# Mutating a nanobody against an olive cadherin domain-containing protein

The target is a cadherin domain-containing protein from Olea europaea subsp. europaea, possibly a single domain of it: MGLIHVCLLNGSQVSLVLIDRSCGYLRFVDTVMKEFSFDPAKVAVTMKYVLNSDLPPITIKSDENVLSYMVLKDMSHDPAKYPIRIEVTTADIEKQPIALSIDVQSNEHGFH

The binder starts as this 117-residue nanobody: EVQLVESGGGLVQPGGSLRLSCVGSGRTFSDYSVGWYRQAPGQEPEFLARITWDGETKYADSVKGRFTISRDLAKSTVYLQMDYLKPEDTAVYYCNAFSYKEQDFAWGQGTQVTVSS

The predicted pose of the binder on its target:
């Protein structure tokens, strides 16, 4: 089966989209960017979801993370369950609080 | 990334025992919190037990006293010992692993447990 419902949260905005369950990370990000009309040259997104209360939010940042999320979605019968929270960052992504000594300037170009 | 494989499922009579294994590869379990979940047909997945990276354990009330999670880090394996099994324990059992350090999360493919006379 190819498509699965994914609930996306962008602040107070809620969107339910269909995503191919074999989707890779970059296509997943592209789908999110298009859904909320984000310009990938100007912003980056971070995607997180909650499995349950005994774990912190789980980050989706790789093809393997997307696969793990899709496995969870296949178990659920509620298309809105396990919503993905979208966090948007501008061109100044290198301003992480504890990582001033961690130079992320070279990574800034990947999220515009 | 960590890869997980469950084993040890099968058919068992009520009152019997099974020991499930969750074997990790690609990375060691010393940095991972490993949990067991189960899903019966038509139901949402149910949390059963977790052993954190530092060895602390947590159990769902529904299995406390009957199920025991443990690990052997040298073998990159987490076990779920299931005693006094009931027909209601019939489900596919999954392990998962989460690393705070690597922010890595993976599911196993599941192992079927059937409790029936």
């Amino acid at each position: 089966m190819g498509l699965i419902h994914v609930c996306l949260l962008n602040g107070s905005q809620v969107s339910l989209v269909l995503i191919d369950r074999s989707c890779g990370y970059l296509r997943f990000v592209d789908t999110v960017m298009k859904e909320f009309s984000f310009d990938p040259a100007k912003v980056a997104v971070t995607m997180k979801y909650v499995l349950n209360s005994d774990l912190p939010p789980i980050t989706i940042k790789s093809d393997e993370n997307v696969l793990s999320y899709m496995v969870l979605k296949d178990m659920s019968h509620d298309p809105a369950k396990y919503p993905i929270r979208i966090e948007v960052t501008t061109a100044d992504i290198e301003k992480q609080p504890i990582a001033l000594s961690i130079d992320v300037q070279s990574n800034e170009h990947g999220f515009h | 990334e960590v890869q997980l494989v469950e084993s040890g499922g099968g058919l068992v009579q009520p009152g019997g025992s099974l020991r499930l294994s969750c074997v990790g590869s690609g990375r060691t379990f010393s940095d991972y919190s490993v949990g067991w979940y189960r899903q019966a047909p038509g139901q949402e997945p149910e949390f059963l037990a977790r052993i954190t990276w530092d060895g602390e354990t947590k159990y769902a009330d529904s299995v406390k006293g009957r199920f025991t999670i443990s690990r052997d880090l040298a073998k990159s394996t987490v076990y779920l010992q299931m005693d006094y099994l009931k027909p209601e324990d019939t489900a596919v059992y999954y392990c998962n692993a989460f690393s705070y350090k690597e922010q890595d999360f993976a599911w196993g493919q599941g192992t079927q447990v059937t409790v029936s006379s």

The site combines a target loop (L51 to P56), a strand carrying I58, and a helix running through S68, V71, L72 and M75. The nanobody meets the loop with CDR2 and CDR3, while its framework residues Q39, P45, Y94 and W107 gather around target M75. Numbering is sequential along each chain and follows no antibody scheme. All structures and outcomes here are model predictions rather than experimental results.

## R50N

R50N ranks worse than the starting design. Binder R50, in CDR2, forms a salt bridge with target D54 and rests against L55. Asparagine is shorter and neutral, which may be why the mutant cannot be placed reliably.

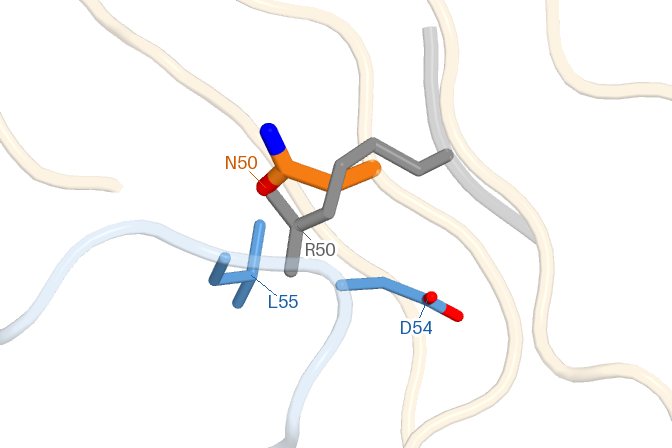
R50N beside target D54 and L55, with the old side chain gray, the new one orange and target residues blue. Each close-up shows one of several predicted models, with close polar atoms joined by dashes; the text goes by what most predictions agree on, which may be fewer bonds.

## Y100F

Y100F also ranks worse than the start. The CDR3 tyrosine lies against target P56. Phenylalanine keeps the ring and drops only the hydroxyl, yet the pose becomes uncertain, and the contacts don't say why.

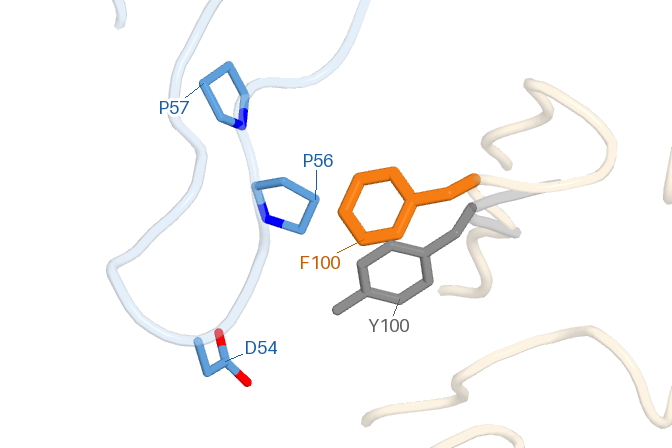
Y100F laid onto the earlier pose, with target D54, P56 and P57.

## E102M+D104E

E102M+D104E ranks far better and becomes the current lead. In CDR3, E102 grazed target K61, whereas M102 has no stable partner. D104 had none, and the longer E104 just reaches target N65.

Elsewhere, binder Y37 switches its hydrogen bond from target N52 to D54, binder F47 meets D54 too, and binder F105 gains target L55. The benefit may come indirectly, through a closer fit to the loop, but this mutant cannot separate the two mutations.

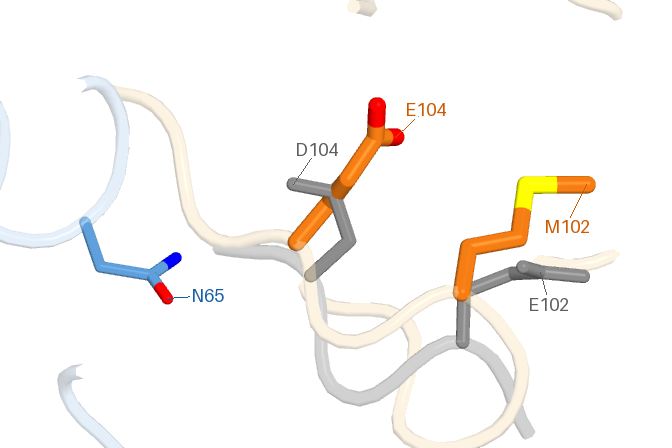
E102M+D104E with target N65.

## Y100E

Adding Y100E ranks far better again, making Y100E+E102M+D104E the current lead. Binder Y100 no longer had a lasting contact, and glutamate only brushes target P56. Meanwhile binder Y37 settles against target D54, and binder Q103 gains a hydrogen bond to target K61. Replacing an idle ring with an easily solvated side chain may help CDR3 sit more favorably.

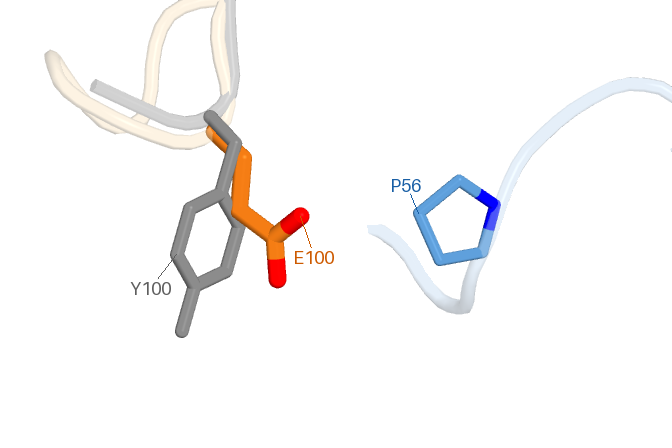
Y100E with target P56.

## F98V

F98V ranks far worse than the current lead. Binder F98, in CDR3, covers a hydrophobic patch of target L55, P56 and I58. Valine is nonpolar but probably too small to span it, and no reliable pose emerges.

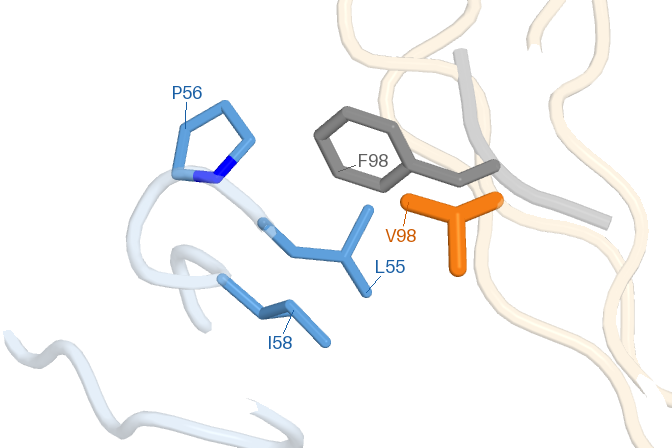
F98V with target L55, P56 and I58.

## E104D

The reversion E104D ranks worse. Shortening this binder side chain by one methylene keeps the charge but removes its light touch on target N65. This isolates a contribution from E104, perhaps through reach, though so faint a contact is a thin explanation.

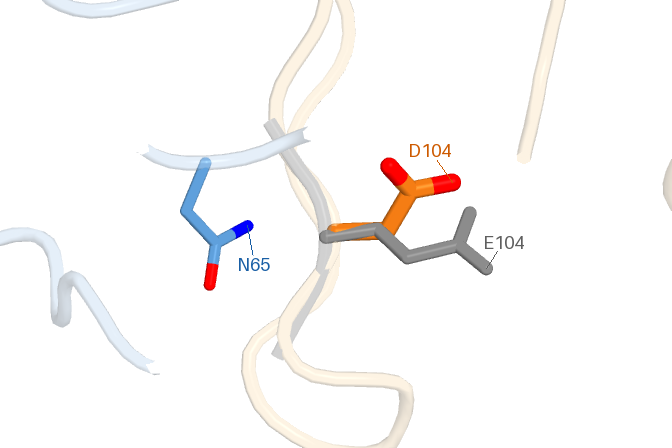
E104D with target N65.

## S33G+R50L

With S33G+R50L, the design ranks far worse. Binder S33, in CDR1, only skimmed target L55, while R50 held the salt bridge to target D54. Losing that charge is a plausible cause of the uncertain pose, but glycine's flexibility could also contribute.

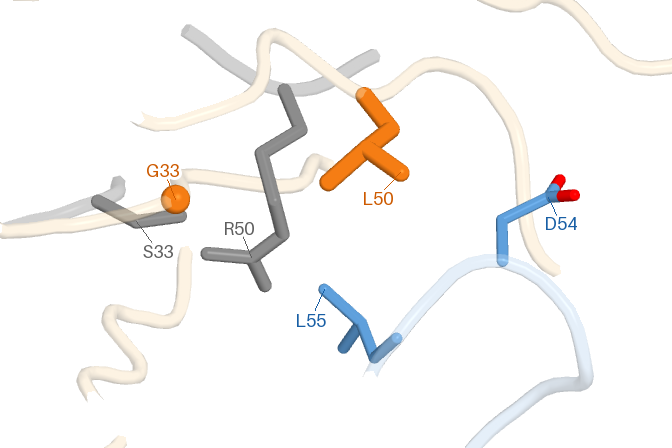
S33G+R50L with target D54 and L55.

## R50K

R50K ranks far worse. Lysine keeps the positive charge that faced target D54, yet the binder finds no dependable placement. Arginine's longer reach and flat, hydrogen-bonding guanidinium group seem to matter beyond charge alone.

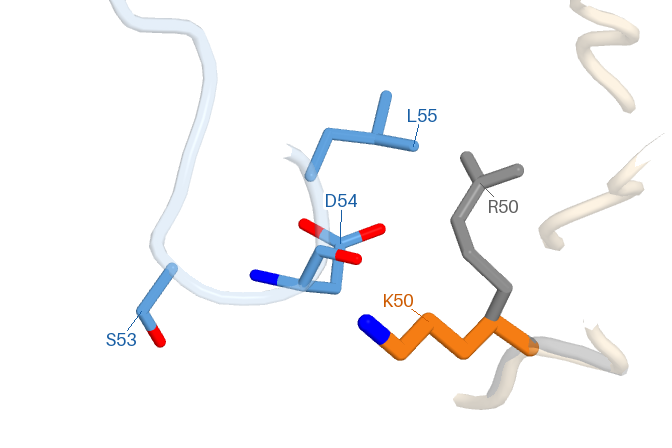
R50K laid onto the earlier pose, with target S53, D54 and L55.

## R50F

The R50F mutant likewise ranks far worse. The ring makes no lasting contact where arginine engaged target D54 and L55, and binder Y37 loses target N52 and D54. Bulk apparently cannot replace the salt bridge.

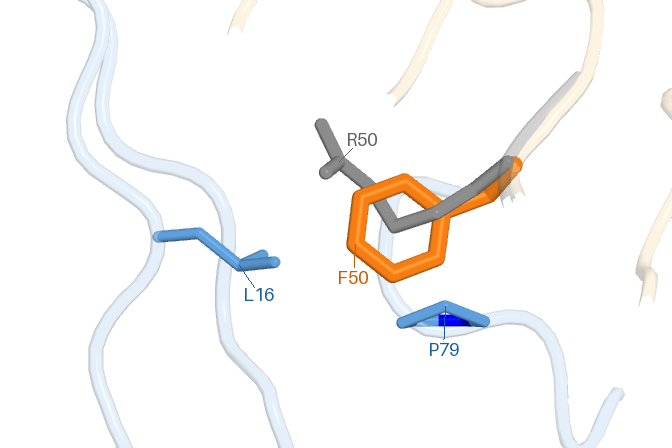
R50F with target L16 and P79, the old binder laid onto the new pose.

## K58N

K58N ranks far worse than the current lead. Binder K58, in CDR2, hydrogen-bonds to the backbone of target S53 and lies along D54. Asparagine merely grazes D54, and binder Y37 again loses target N52 and D54, suggesting that these loop contacts support one another.

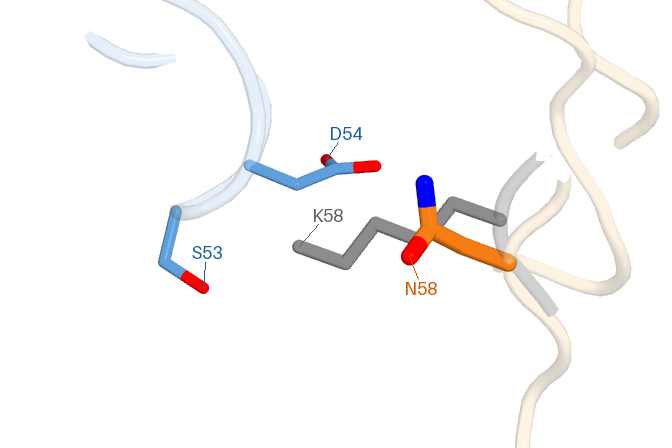
K58N with target S53 and D54.

## F98K

Introducing F98K gives a mutant that ranks far worse. The binder adopts a different pose, with lysine meeting target S53 and forming a salt bridge to D54. That charge pair seems poor compensation for leaving target L55, P56 and I58.

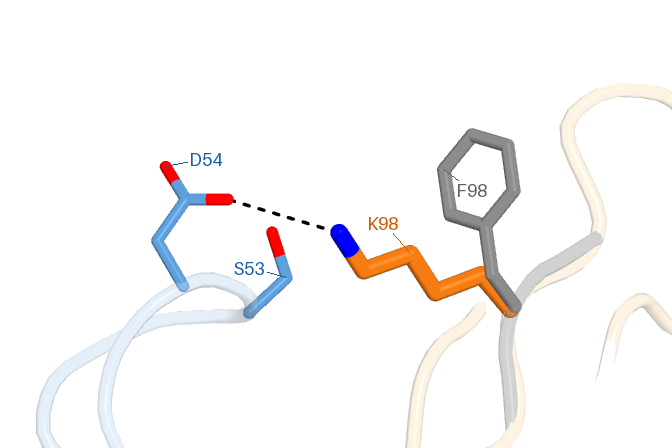
F98K with target S53 and D54, the old binder laid onto the new pose.

## S33Y+F105L

S33Y+F105L ranks far worse. Binder F105 lay against target L51, L55 and I58. Leucine keeps the backbone hydrogen bond to target S68 but rests on that serine instead of the hydrophobic patch. Binder Y37 also gives up target D54 and hydrogen-bonds to N52.

There are gains: binder Y33 meets target L55 and P56, binder E100 leans on P56, and binder Q103 hydrogen-bonds to target T59. They appear not to offset the losses.

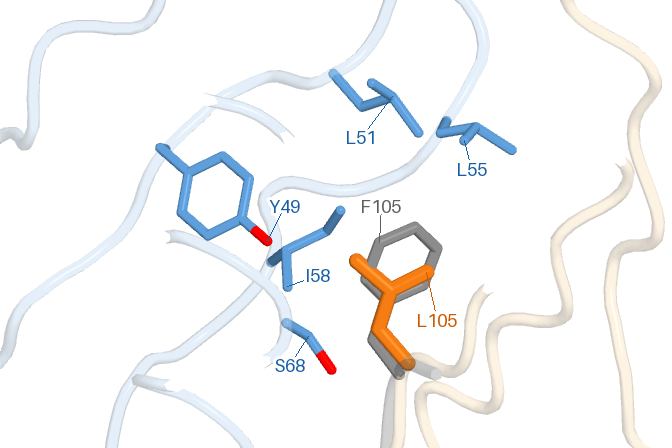
F105L with target Y49, L51, L55, I58 and S68.

## S33W+F105S

Together, S33W+F105S rank far worse, leaving the pose unresolved. A small polar serine is unlikely to replace the binder's ring against target L51, L55 and I58, and tryptophan may crowd L55. Either mutation could be responsible.

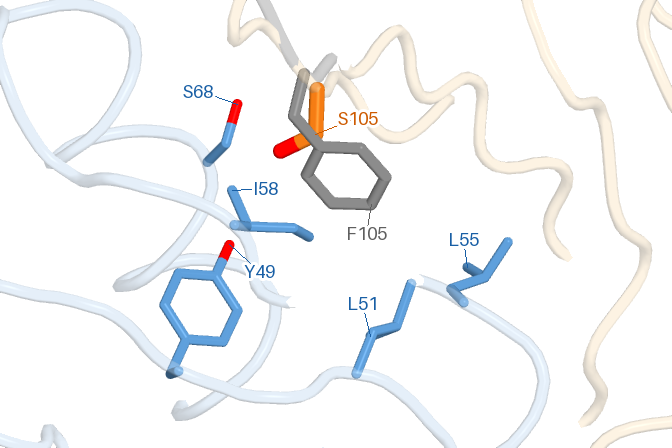
F105S with target Y49, L51, L55, I58 and S68.

## K58R+F98H

K58R+F98H also ranks far worse. Binder R58 lacks lysine's hydrogen bond to target S53 and only brushes D54, while binder H98 keeps target L55 and P56 but misses I58. Binder Y37 fits less closely against the loop, and Q103 loses its hydrogen bond to target K61. Both mutations shed contacts, so neither can take the blame alone.

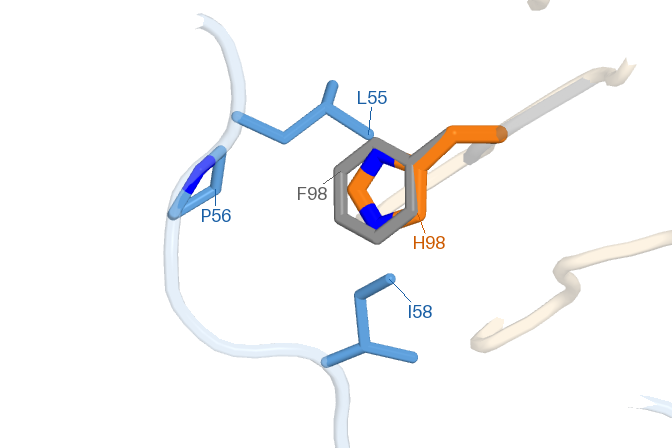
F98H with target L55, P56 and I58.

## S33N+F105L

The S33N+F105L mutant ranks far worse. Binder N33 skims target L55 just as serine did, while L105 again leaves the hydrophobic patch for target S68. Binder Y37 and F47 both lose target D54. The repeated pattern points toward F105L, although it is never tested alone.

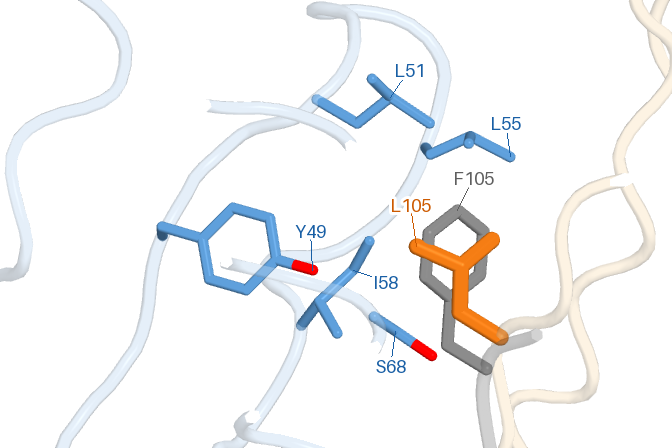
F105L with target Y49, L51, L55, I58 and S68.

## R50I+F105R

R50I+F105R ranks far worse and yields no trustworthy pose. Isoleucine cannot form the salt bridge to target D54, and arginine puts a charge where the binder faced target L51, L55 and I58. Both are plausible mismatches.

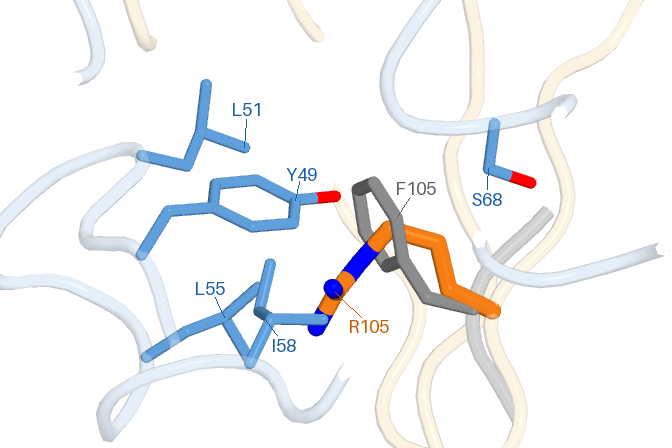
F105R laid onto the earlier pose, with target Y49, L51, L55, I58 and S68.

## R50E

Reversing the charge with R50E ranks far worse. The binder's placement is uncertain, but glutamate would be expected to repel target D54, which arginine attracted.

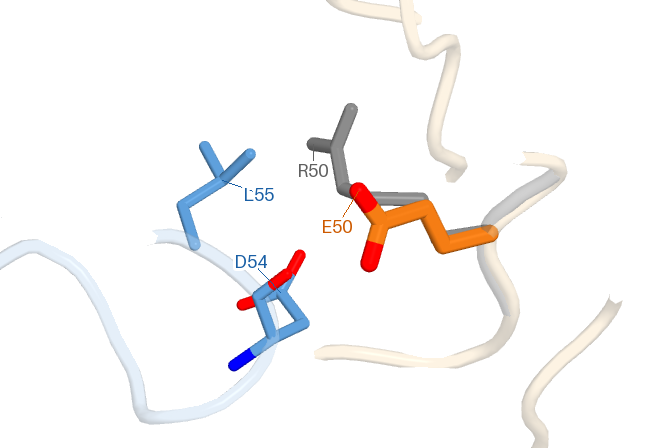
R50E laid onto the earlier pose, with target D54 and L55.

## F98I

F98I ranks far worse too. Isoleucine retains target I58 but loses L55 and P56. Binder Y37 leaves target D54, both Y37 and R50 hydrogen-bond to target N52, and binder E44 leans on target H77. A branched side chain seems unable to match the ring's broad coverage.

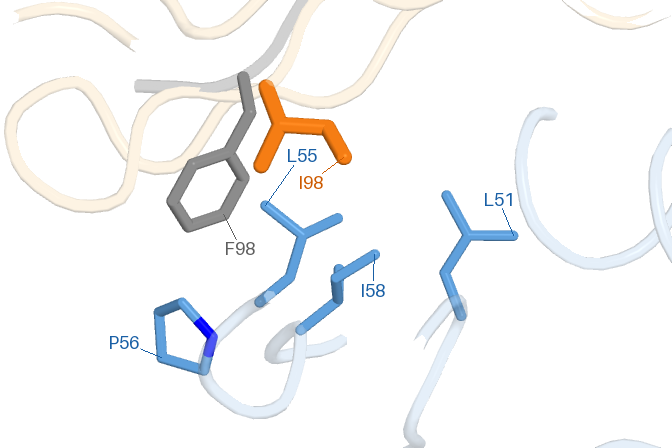
F98I with target L51, L55, P56 and I58.

## F98G+A106T

With F98G+A106T, the mutant ranks far worse and has no settled pose. Glycine removes the binder side chain covering target L55, P56 and I58, while threonine enlarges a CDR3 residue that grazed target S68. The other F98 mutants suggest that losing the ring is enough, but the effect of A106T is unknown.

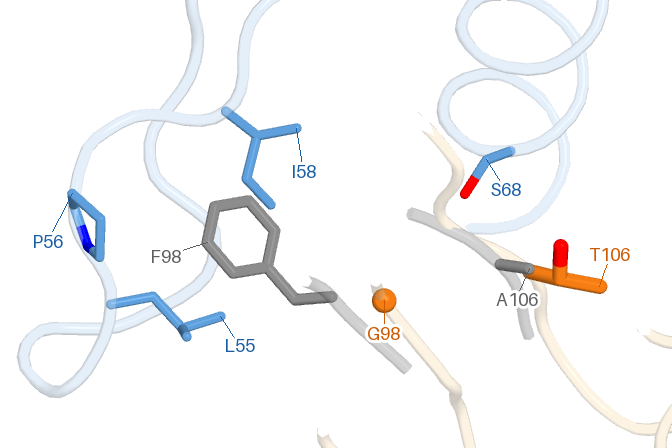
F98G+A106T with target L55, P56, I58 and S68.

## Y100E+E102M+D104E

The best design overall carries Y100E+E102M+D104E and ranks far better than the start, with a confidently predicted interface.

Its sequence is: EVQLVESGGGLVQPGGSLRLSCVGSGRTFSDYSVGWYRQAPGQEPEFLARITWDGETKYADSVKGRFTISRDLAKSTVYLQMDYLKPEDTAVYYCNAFSEKMQEFAWGQGTQVTVSS

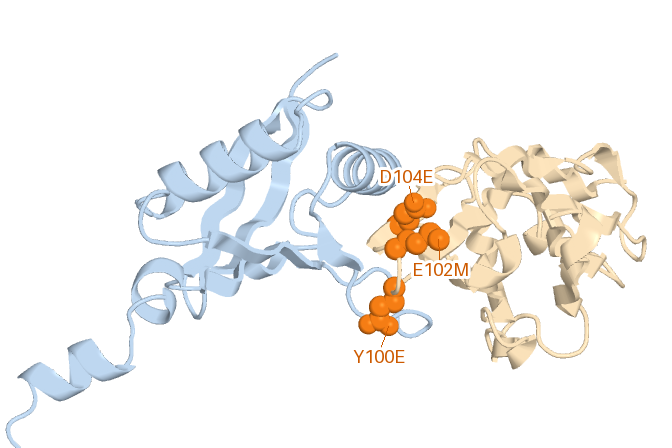
The final complex, with the target pale blue, the binder pale orange and the Y100E+E102M+D104E side chains as orange spheres.

## What this target wants from a binder

Around target S53 and D54, the predictions favor long, positively charged hydrogen-bond donors, specifically binder R50 and K58, supported by Y37 and F47. Over target L51, L55, P56 and I58, they favor broad nonpolar rings at binder F98 and F105, though the evidence for F105 comes only from paired mutations. Binder W107, Q39, P45 and Y94 cover the target helix in the model but are never varied.

At the edge of the interface, the predictions favor glutamate at binder positions 100 and 104, alongside M102, whose own contribution is untested. They argue against replacing R50, even with lysine, against shortening K58, and against putting smaller or charged side chains over the hydrophobic patch.